A phenylalanine in a surface loop is the landmark of this site on a bacterial VOC domain-containing protein. Beside it lies a hydrophobic stretch of strands, bordered by a second loop rich in acidic residues. The binder is a 124-residue nanobody.

Target sequence: MRRTADALADVQGPPYNAPPGDRPLPTPTIPLEEPHMELGAFSVSLTVKDLEASRRFYETLGFMPFAGDQAQGWLILKNGAHVIGLFQGMFERNMLTFNPGWDQNAQPVGAFTDVRELQRRLKARGVPLVSEADESTTGPASFVVVDPDGNPILVDQHV

Starting nanobody: QVQLVESGGGLVQAGGSLKVSCAASGRTSTIQVTAWFRQAPGKEREFVSGISVLDSTQYADSVKGRFTISRDNTKNTVSLQMDSLKPEDTAVYYCAARNSFGPNISLREDYDYWGQGTQVTVSS

Structure prediction before any mutation:
Amino acid sequence: MRRTADALADVQGPPYNAPPGDRPLPTPTIPLEEPHMELGAFSVSLTVKDLEASRRFYETLGFMPFAGDQAQGWLILKNGAHVIGLFQGMFERNMLTFNPGWDQNAQPVGAFTDVRELQRRLKARGVPLVSEADESTTGPASFVVVDPDGNPILVDQHV
Amino acid sequence: QVQLVESGGGLVQAGGSLKVSCAASGRTSTIQVTAWFRQAPGKEREFVSGISVLDSTQYADSVKGRFTISRDNTKNTVSLQMDSLKPEDTAVYYCAARNSFGPNISLREDYDYWGQGTQVTVSS
């Protein structure tokens, strides 16, 4: 219950300082959580009709070019931790993109969940994949899933 | 491993049409992009068209409006319908596939698997 932060705060300084003779309450049994799905860096990949016009629009929202090649029709923009990709003529649908092993500055992180492990967890949960990472390889790989509404999600490991 | 086998090449007169097909076998679920490249005698292998597992398509400028790429997941095939053919379209057409997903699908060095090629000859 997210609420009653006041109720938790109102727990008298609390039971951890209970007088001797009081049996402390047992720690509640918390169900085992499923493993956390660490997906890596996040961005939204947007299909655009006019890359320069879209770049100027997002610059008015405080985004700045971070990576890409405008002459080849794509740019990655950042505003702080917010990352979007603009792709002219390359994708027909917008998609969510995750990069295992990268932070939001596209810098390698030390410990991360490999894309093939993420894939195995999704398969174990009954999620069908549109395409798969090659389980016989290490390093860069990717897979594609769609959500129940058909929105594409790319998980694309570059390390 | 993925294996790619092209079919449907041949001789056709200028202005005519031809369809080439690429059948994939092996670990086909790992393919992210399938593309057609072509190589004319004495020239470098060049990108023609590509299609992703999400059915996004790209075409070289020289073939836009004349060529159509399509995918049939039930048969693991990718086809290239070539209409309004010109003598300049004469080449060996190669099917290629890659396990990587990325914005630039026109770079031949990014493709992991290649077929043997099928000859397309357009007579004037």

The structures and binding effects described here are all computed, and confirming them would take experiments. Numbering is sequential along each chain, and "position" always refers to the nanobody.

At the start, CDR1 lies along the target's acidic loop at E132 and D134. CDR2 reaches from the target's V130 and V144 to the landmark F91, and CDR3 covers its hydrophobic W74, F87, M95 and L154.

## Trial 1: positions 29, 30 and 104

S to T at position 29 and T to S at position 30, both in CDR1, come with N to R at position 104 in CDR3. Predicted affinity decreases. T29 keeps the backbone pairing with the target's E132 but drops serine's additional hydrogen bond, while S30 still rests against D134. R104 merely packs against the target's Q72, where asparagine made a hydrogen bond. Either missing bond could contribute.

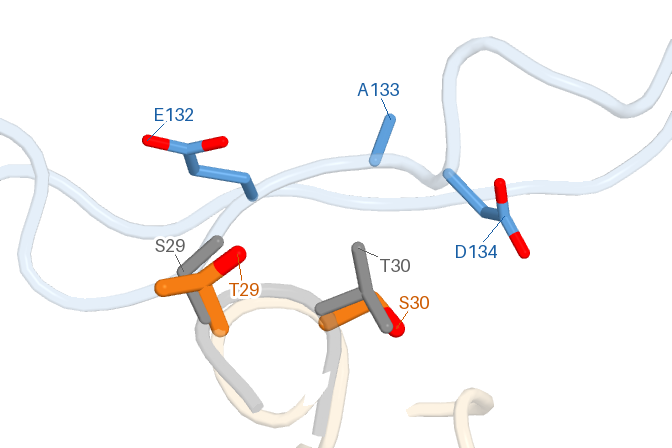
S to T at position 29 and T to S at position 30 near target E132 and D134, with old side chains gray, new ones orange and target residues blue. The close-ups each come from a single predicted structure, whose polar contacts are dashed; the text counts only contacts that most of the models share.

## Trial 2: positions 103 and 106

In CDR3, P to F at position 103 and S to G at position 106 bring a predicted gain, and both are kept. The larger ring leaves the target's W74, retains F87 and M90, and reaches F91 and M95. Position 106 has no steady contact either way. In CDR2, Q58 gains a hydrogen bond to the target backbone while S56 loses one. Broader hydrophobic packing or glycine's flexibility could be responsible.

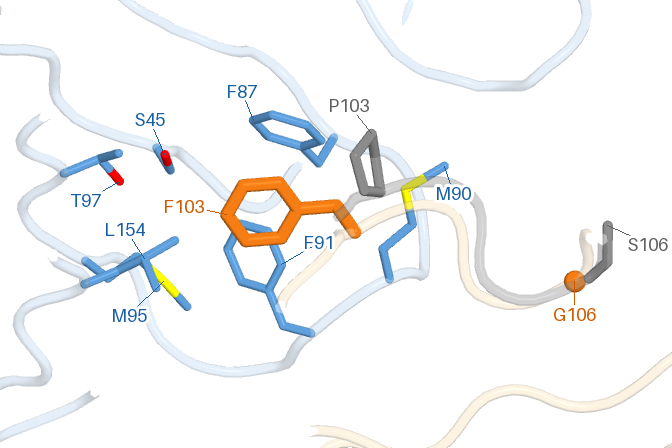
P to F at position 103 and S to G at position 106, with target F87, M90, F91 and M95.

## Trial 3: position 56

With S to D at position 56 in CDR2, predicted affinity increases. Aspartate packs against the target's F91 as serine did, and restores the hydrogen bond to the backbone of E92. A short carboxylate is a good acceptor for a backbone amide, which plausibly explains the gain. D56 is carried forward.

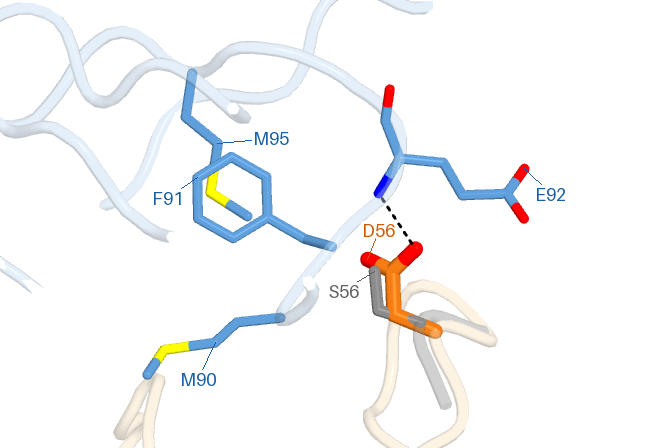
S to D at position 56, beside target F91 and E92.

## Trial 4: positions 31, 54 and 113

I to V at position 31 (CDR1), L to M at position 54 (CDR2) and Y to F at position 113 (CDR3) score below the best design so far. Methionine keeps leucine's contacts with the target's V144 and P152 but trades M95 for V130. Position 31 still only grazes the target's S131, and position 113 loses its faint touch on D134. The binder's F103 also slips off L154, so looser hydrophobic packing is a possible cause.

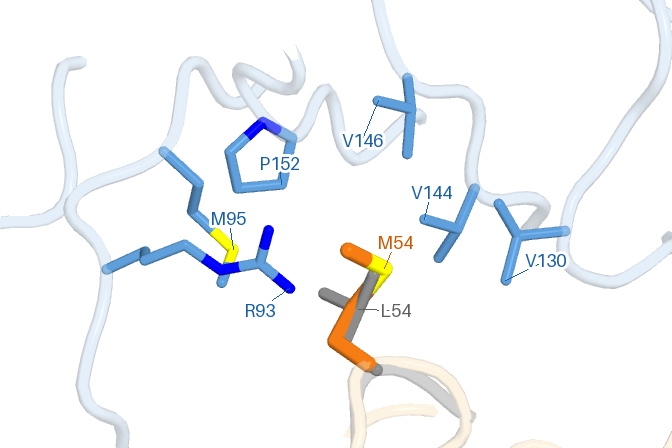
L to M at position 54, among target M95, V130, V144 and P152.

## Trial 5: positions 56 and 107

D to K at position 56 and L to I at position 107 in CDR3 give a large predicted loss. Lysine lies along the target's G89, M90 and F91 without the bond to E92, and the binder's F103 loses M95 and L154. Position 107 makes no steady contact before or after, so suspicion falls on the long, positive lysine, which cannot accept a hydrogen bond as aspartate does.

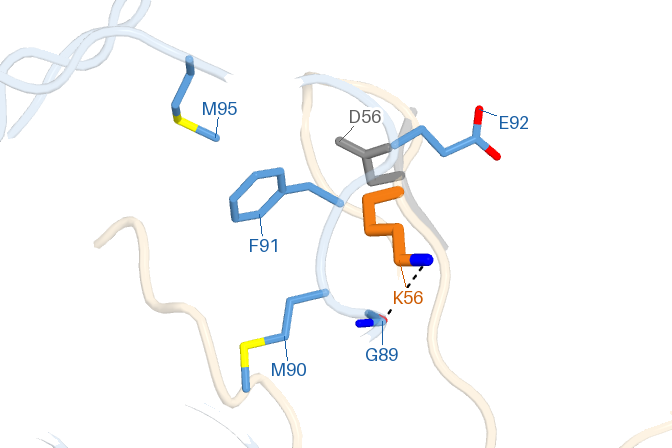
D to K at position 56, along target G89 to E92.

## Trial 6: positions 30, 56 and 104

This trial combines T to S at position 30, D to M at position 56 and N to D at position 104, and predicted affinity decreases sharply. S30 stays against the target's D134. M56 packs on M90 and F91 but gives up the E92 bond, and D104 only brushes Q72. The binder's F101 also leaves V144. New hydrogen bonds from the binder's T57 and N99 apparently do not compensate.

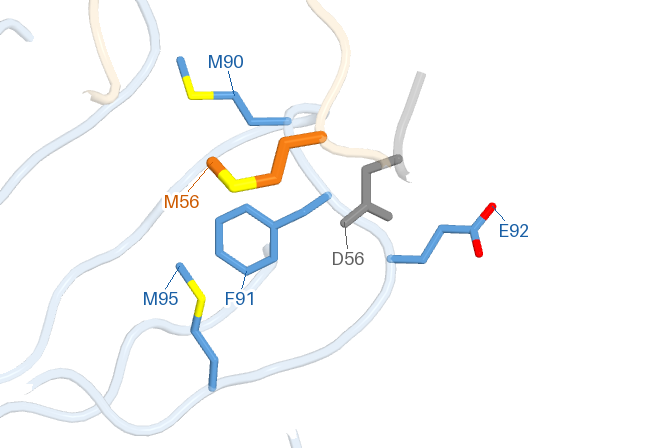
D to M at position 56, near target M90, F91 and E92.

## Trial 7: positions 101, 104 and 107

F to I at position 101, N to D at position 104 and L to G at position 107, all in CDR3, score far below the best design so far. Phenylalanine covered the target's M95, V144 and L154, with a backbone hydrogen bond to S142; isoleucine reaches only L154. D104 loses the target's Q72, and position 107 remains out of contact. An underfilled hydrophobic patch is probably part of the cost.

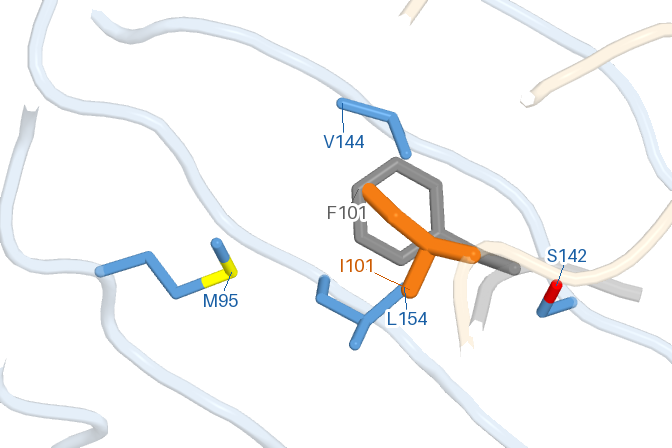
F to I at position 101, facing target M95, V144 and L154.

## Trial 8: positions 58 and 101

Pairing Q to L at position 58 in CDR2 with F to Y at position 101 produces a predicted loss. Leucine exchanges a hydrogen bond to the target's M90 backbone for packing on G89 and F91. Tyrosine gains F91 but loses V144 and S142, and the binder's D56 loses its E92 bond. The added hydroxyl may suit this nonpolar patch poorly, though the leucine could equally be responsible.

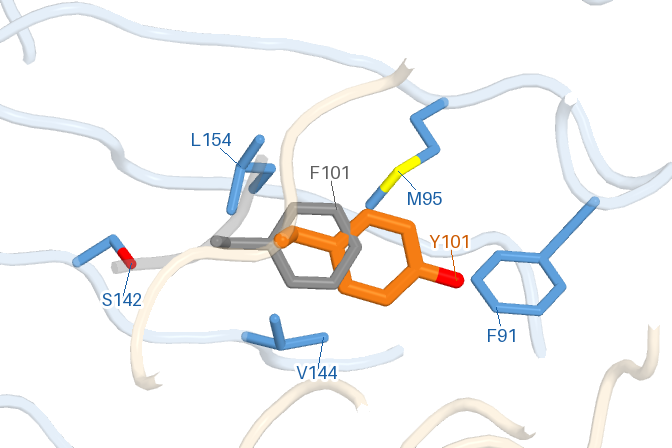
F to Y at position 101, with target F91, M95, V144 and L154.

## Trial 9: position 101

On its own, F to L at position 101 decreases predicted affinity. Leucine keeps only the target's M95, abandoning V144, L154 and the S142 bond. The binder's F103 also shifts from F91 and M95 toward W74. Hydrophobicity alone seems insufficient here: phenylalanine's broad ring spans a surface that leucine cannot.

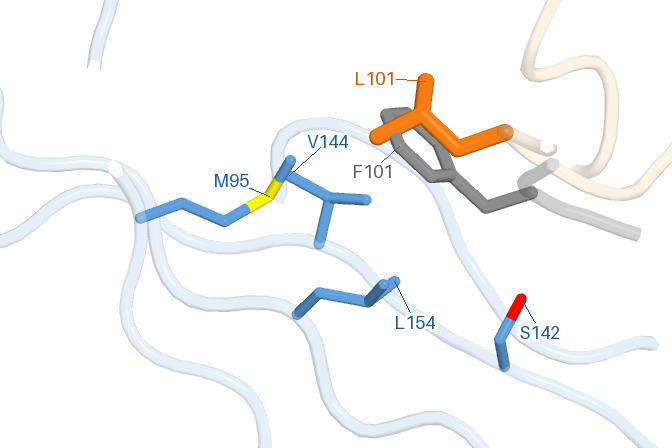
F to L at position 101, with target M95, S142, V144 and L154.

## Trial 10: positions 29, 52 and 103

S to K at position 29, S to N at position 52 in CDR2 and F to P at position 103 together score above the best design so far, and all are kept. K29 preserves the backbone pairing with the target's E132, losing serine's extra bond but bringing positive charge to an acidic loop. N52 newly grazes F91.

Proline regains the target's W74 and holds F87, M90 and F91, while releasing M95 and L154. The binder's F101 picks up F91 and loses its S142 bond. No single substitution can be credited, but position 103 evidently need not be aromatic.

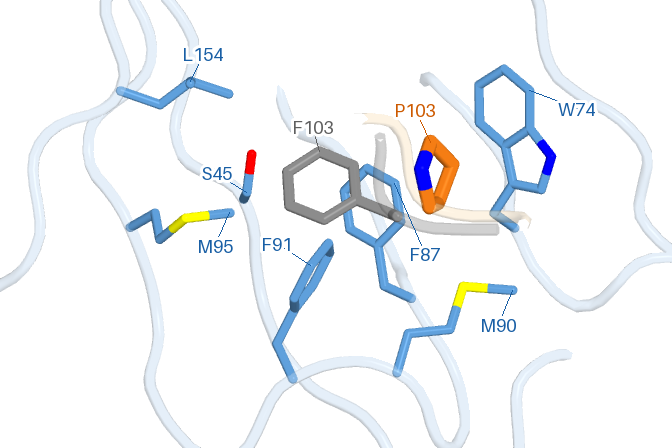
F to P at position 103, among target W74, F87, M90 and F91.

## Trial 11: positions 29, 52 and 56

A large predicted loss follows K to S at position 29, N to S at position 52 and D to M at position 56. S29 recovers its extra bond to the target's E132, and S52 loses touch with F91. Methionine packs on F91 but again lacks the E92 bond, echoing trial 6. The binder's Q32 and Q58 also lose their contacts with E132 and M90, respectively.

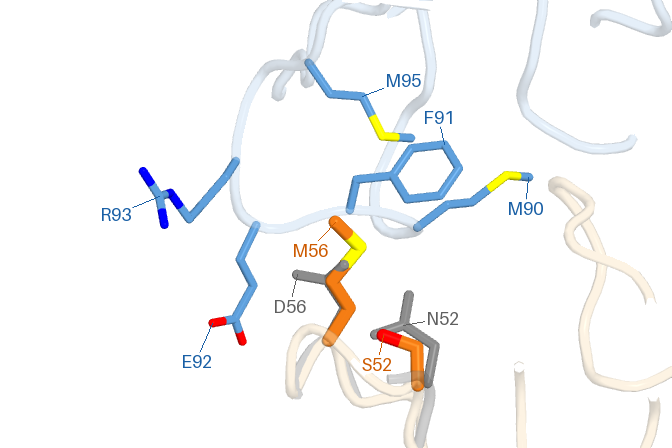
D to M at position 56 and N to S at position 52, near target F91 and E92.

## Trial 12: position 30

Predicted affinity decreases with T to Y at position 30. Threonine touched only the target's D134, whereas tyrosine spreads over E132 and A133 as well. However, the binder's K29 swaps its backbone pairing with E132 for a salt bridge, Q32 loses its bond to S142, and V53 leaves V144. The bulky ring seems to buy contact by unseating its neighbors.

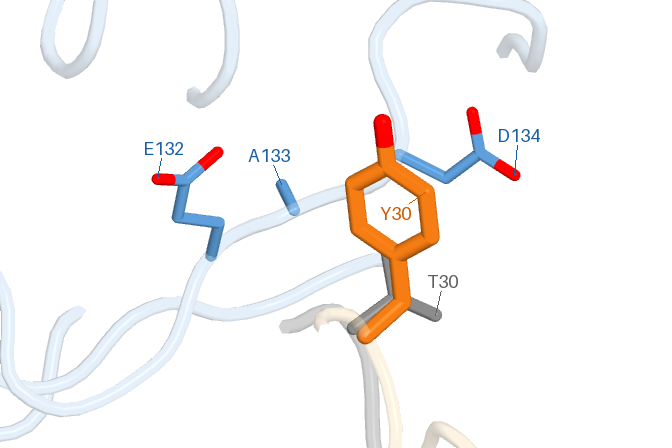
Position 30 changed from T to Y, over target E132, A133 and D134.

## Trial 13: position 27

R to E at position 27 in CDR1 leaves predicted affinity essentially unchanged, and arginine stays. A salt bridge to the target's D134 and a hydrogen bond to S136 disappear, and glutamate puts like charge near D134. The contacts do not explain this tolerance.

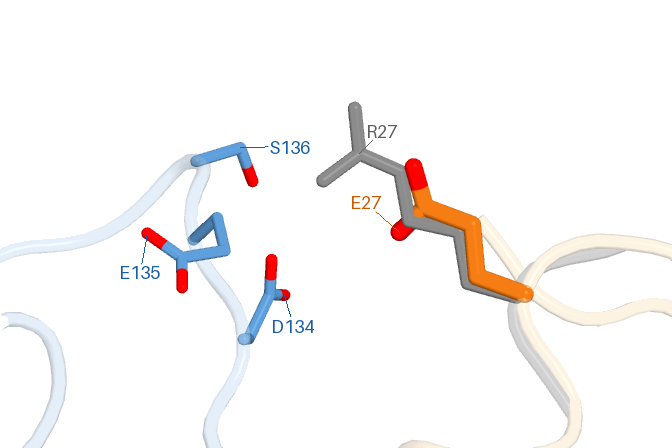
R to E at position 27, near target D134 and S136.

## Trial 14: position 29

K to R at position 29 scores level with the best design so far, so lysine remains. Arginine keeps the backbone pairing with the target's E132 and adds a salt bridge to it, plus a hydrogen bond to the L129 backbone. These may do little more than repay the cost of desolvating and ordering a long side chain.

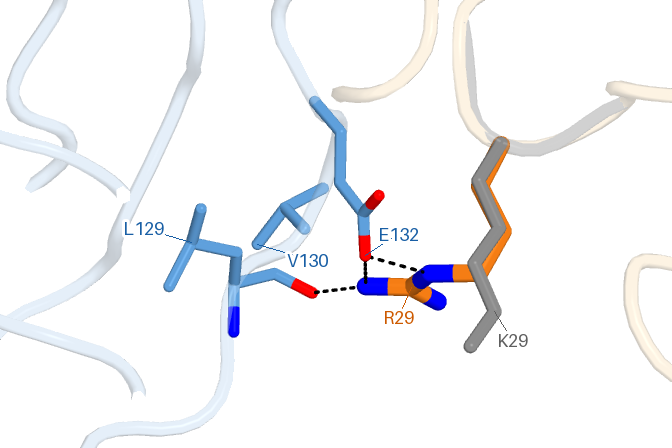
K to R at position 29, with target L129 and E132.

## Trial 15: position 56

After D to Q at position 56, predicted affinity decreases steeply. Glutamine still packs on the target's F91, but the E92 backbone bond is gone. Since nothing else is substituted, polarity alone is clearly not enough; the likely problem is glutamine's extra length, its lack of charge, or both.

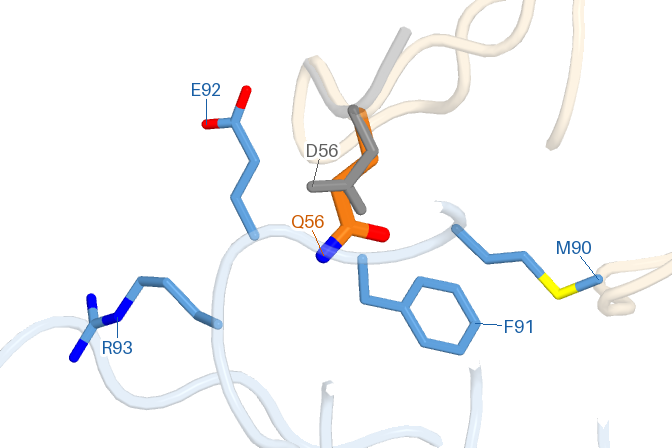
D to Q at position 56, beside target F91 and E92.

## Trial 16: positions 52, 54 and 101

N to K at position 52, L to N at position 54 and F to L at position 101 amount to a large predicted loss. The complex cannot be modelled with confidence, so the new contacts are unknown. L54 and F101 both covered the target's V144, and making one polar while shrinking the other plausibly undermines the hydrophobic center.

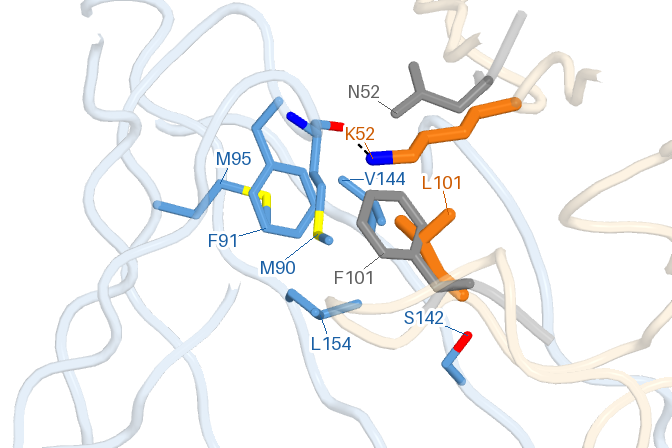
F to L at position 101 and N to K at position 52, with target F91, M95, V144 and L154.

## Trial 17: positions 29 and 56

K to S at position 29 with D to S at position 56 scores below the best design so far. S29 regains its extra bond to the target's E132, and S56 keeps both the F91 packing and the E92 bond. The contacts thus do not explain the decline, although it agrees with the preference for aspartate in trial 3.

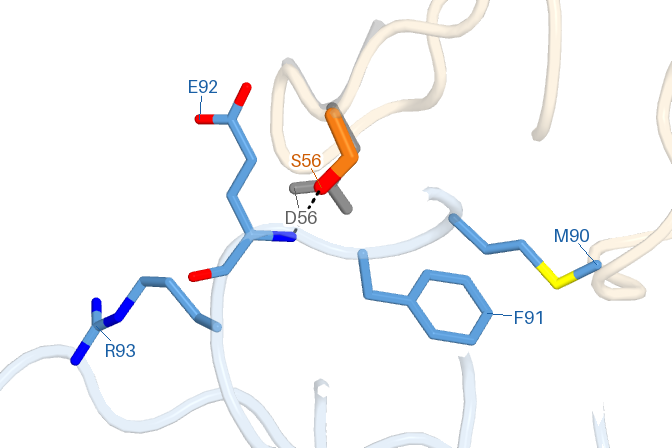
D to S at position 56, next to target F91 and E92.

## The resulting design

The best design overall comes from trial 10. It differs from the start by K29, N52, D56 and G106, has a confidently modelled interface, and is predicted to bind far better.

Final nanobody: QVQLVESGGGLVQAGGSLKVSCAASGRTKTIQVTAWFRQAPGKEREFVSGINVLDDTQYADSVKGRFTISRDNTKNTVSLQMDSLKPEDTAVYYCAARNSFGPNIGLREDYDYWGQGTQVTVSS

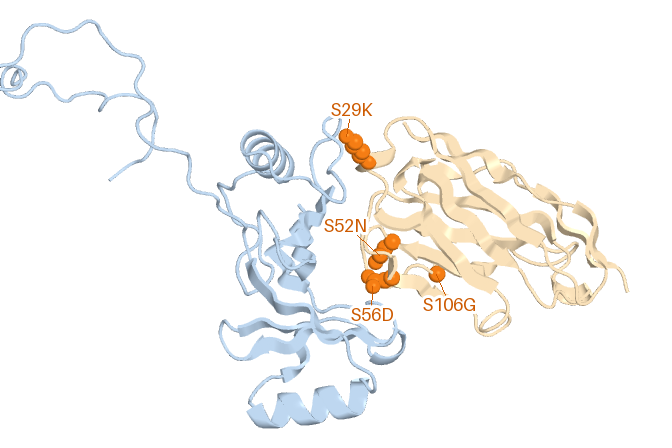
The final complex, with the target pale blue, the binder pale orange and side chains that differ from the start as orange spheres.

## What this target wants

The predictions favor a hydrophobic center, with phenylalanine at position 101 spanning the target's F91, M95, V144 and L154. The binder's V53 and L54 support it around V144, and P103 covers W74, F87 and M90. Leucine at position 101 is unfavorable, while isoleucine and tyrosine appear only in losing combinations.

At position 56 they favor aspartate, short and able to bond to the target's E92 backbone. Every design with a longer glutamine, methionine or lysine there shows a large predicted loss. N104, bonded to the target's Q72, also seems worth keeping, though it is never substituted alone.

Along the acidic loop, the predictions favor preserving the backbone pairing of position 29 with the target's E132, with lysine or arginine serving equally, and the hydrogen bonds of the binder's Q32. Extra salt bridges bring no evident benefit, and position 30 is best kept small, since tyrosine there appears to disturb its neighbors.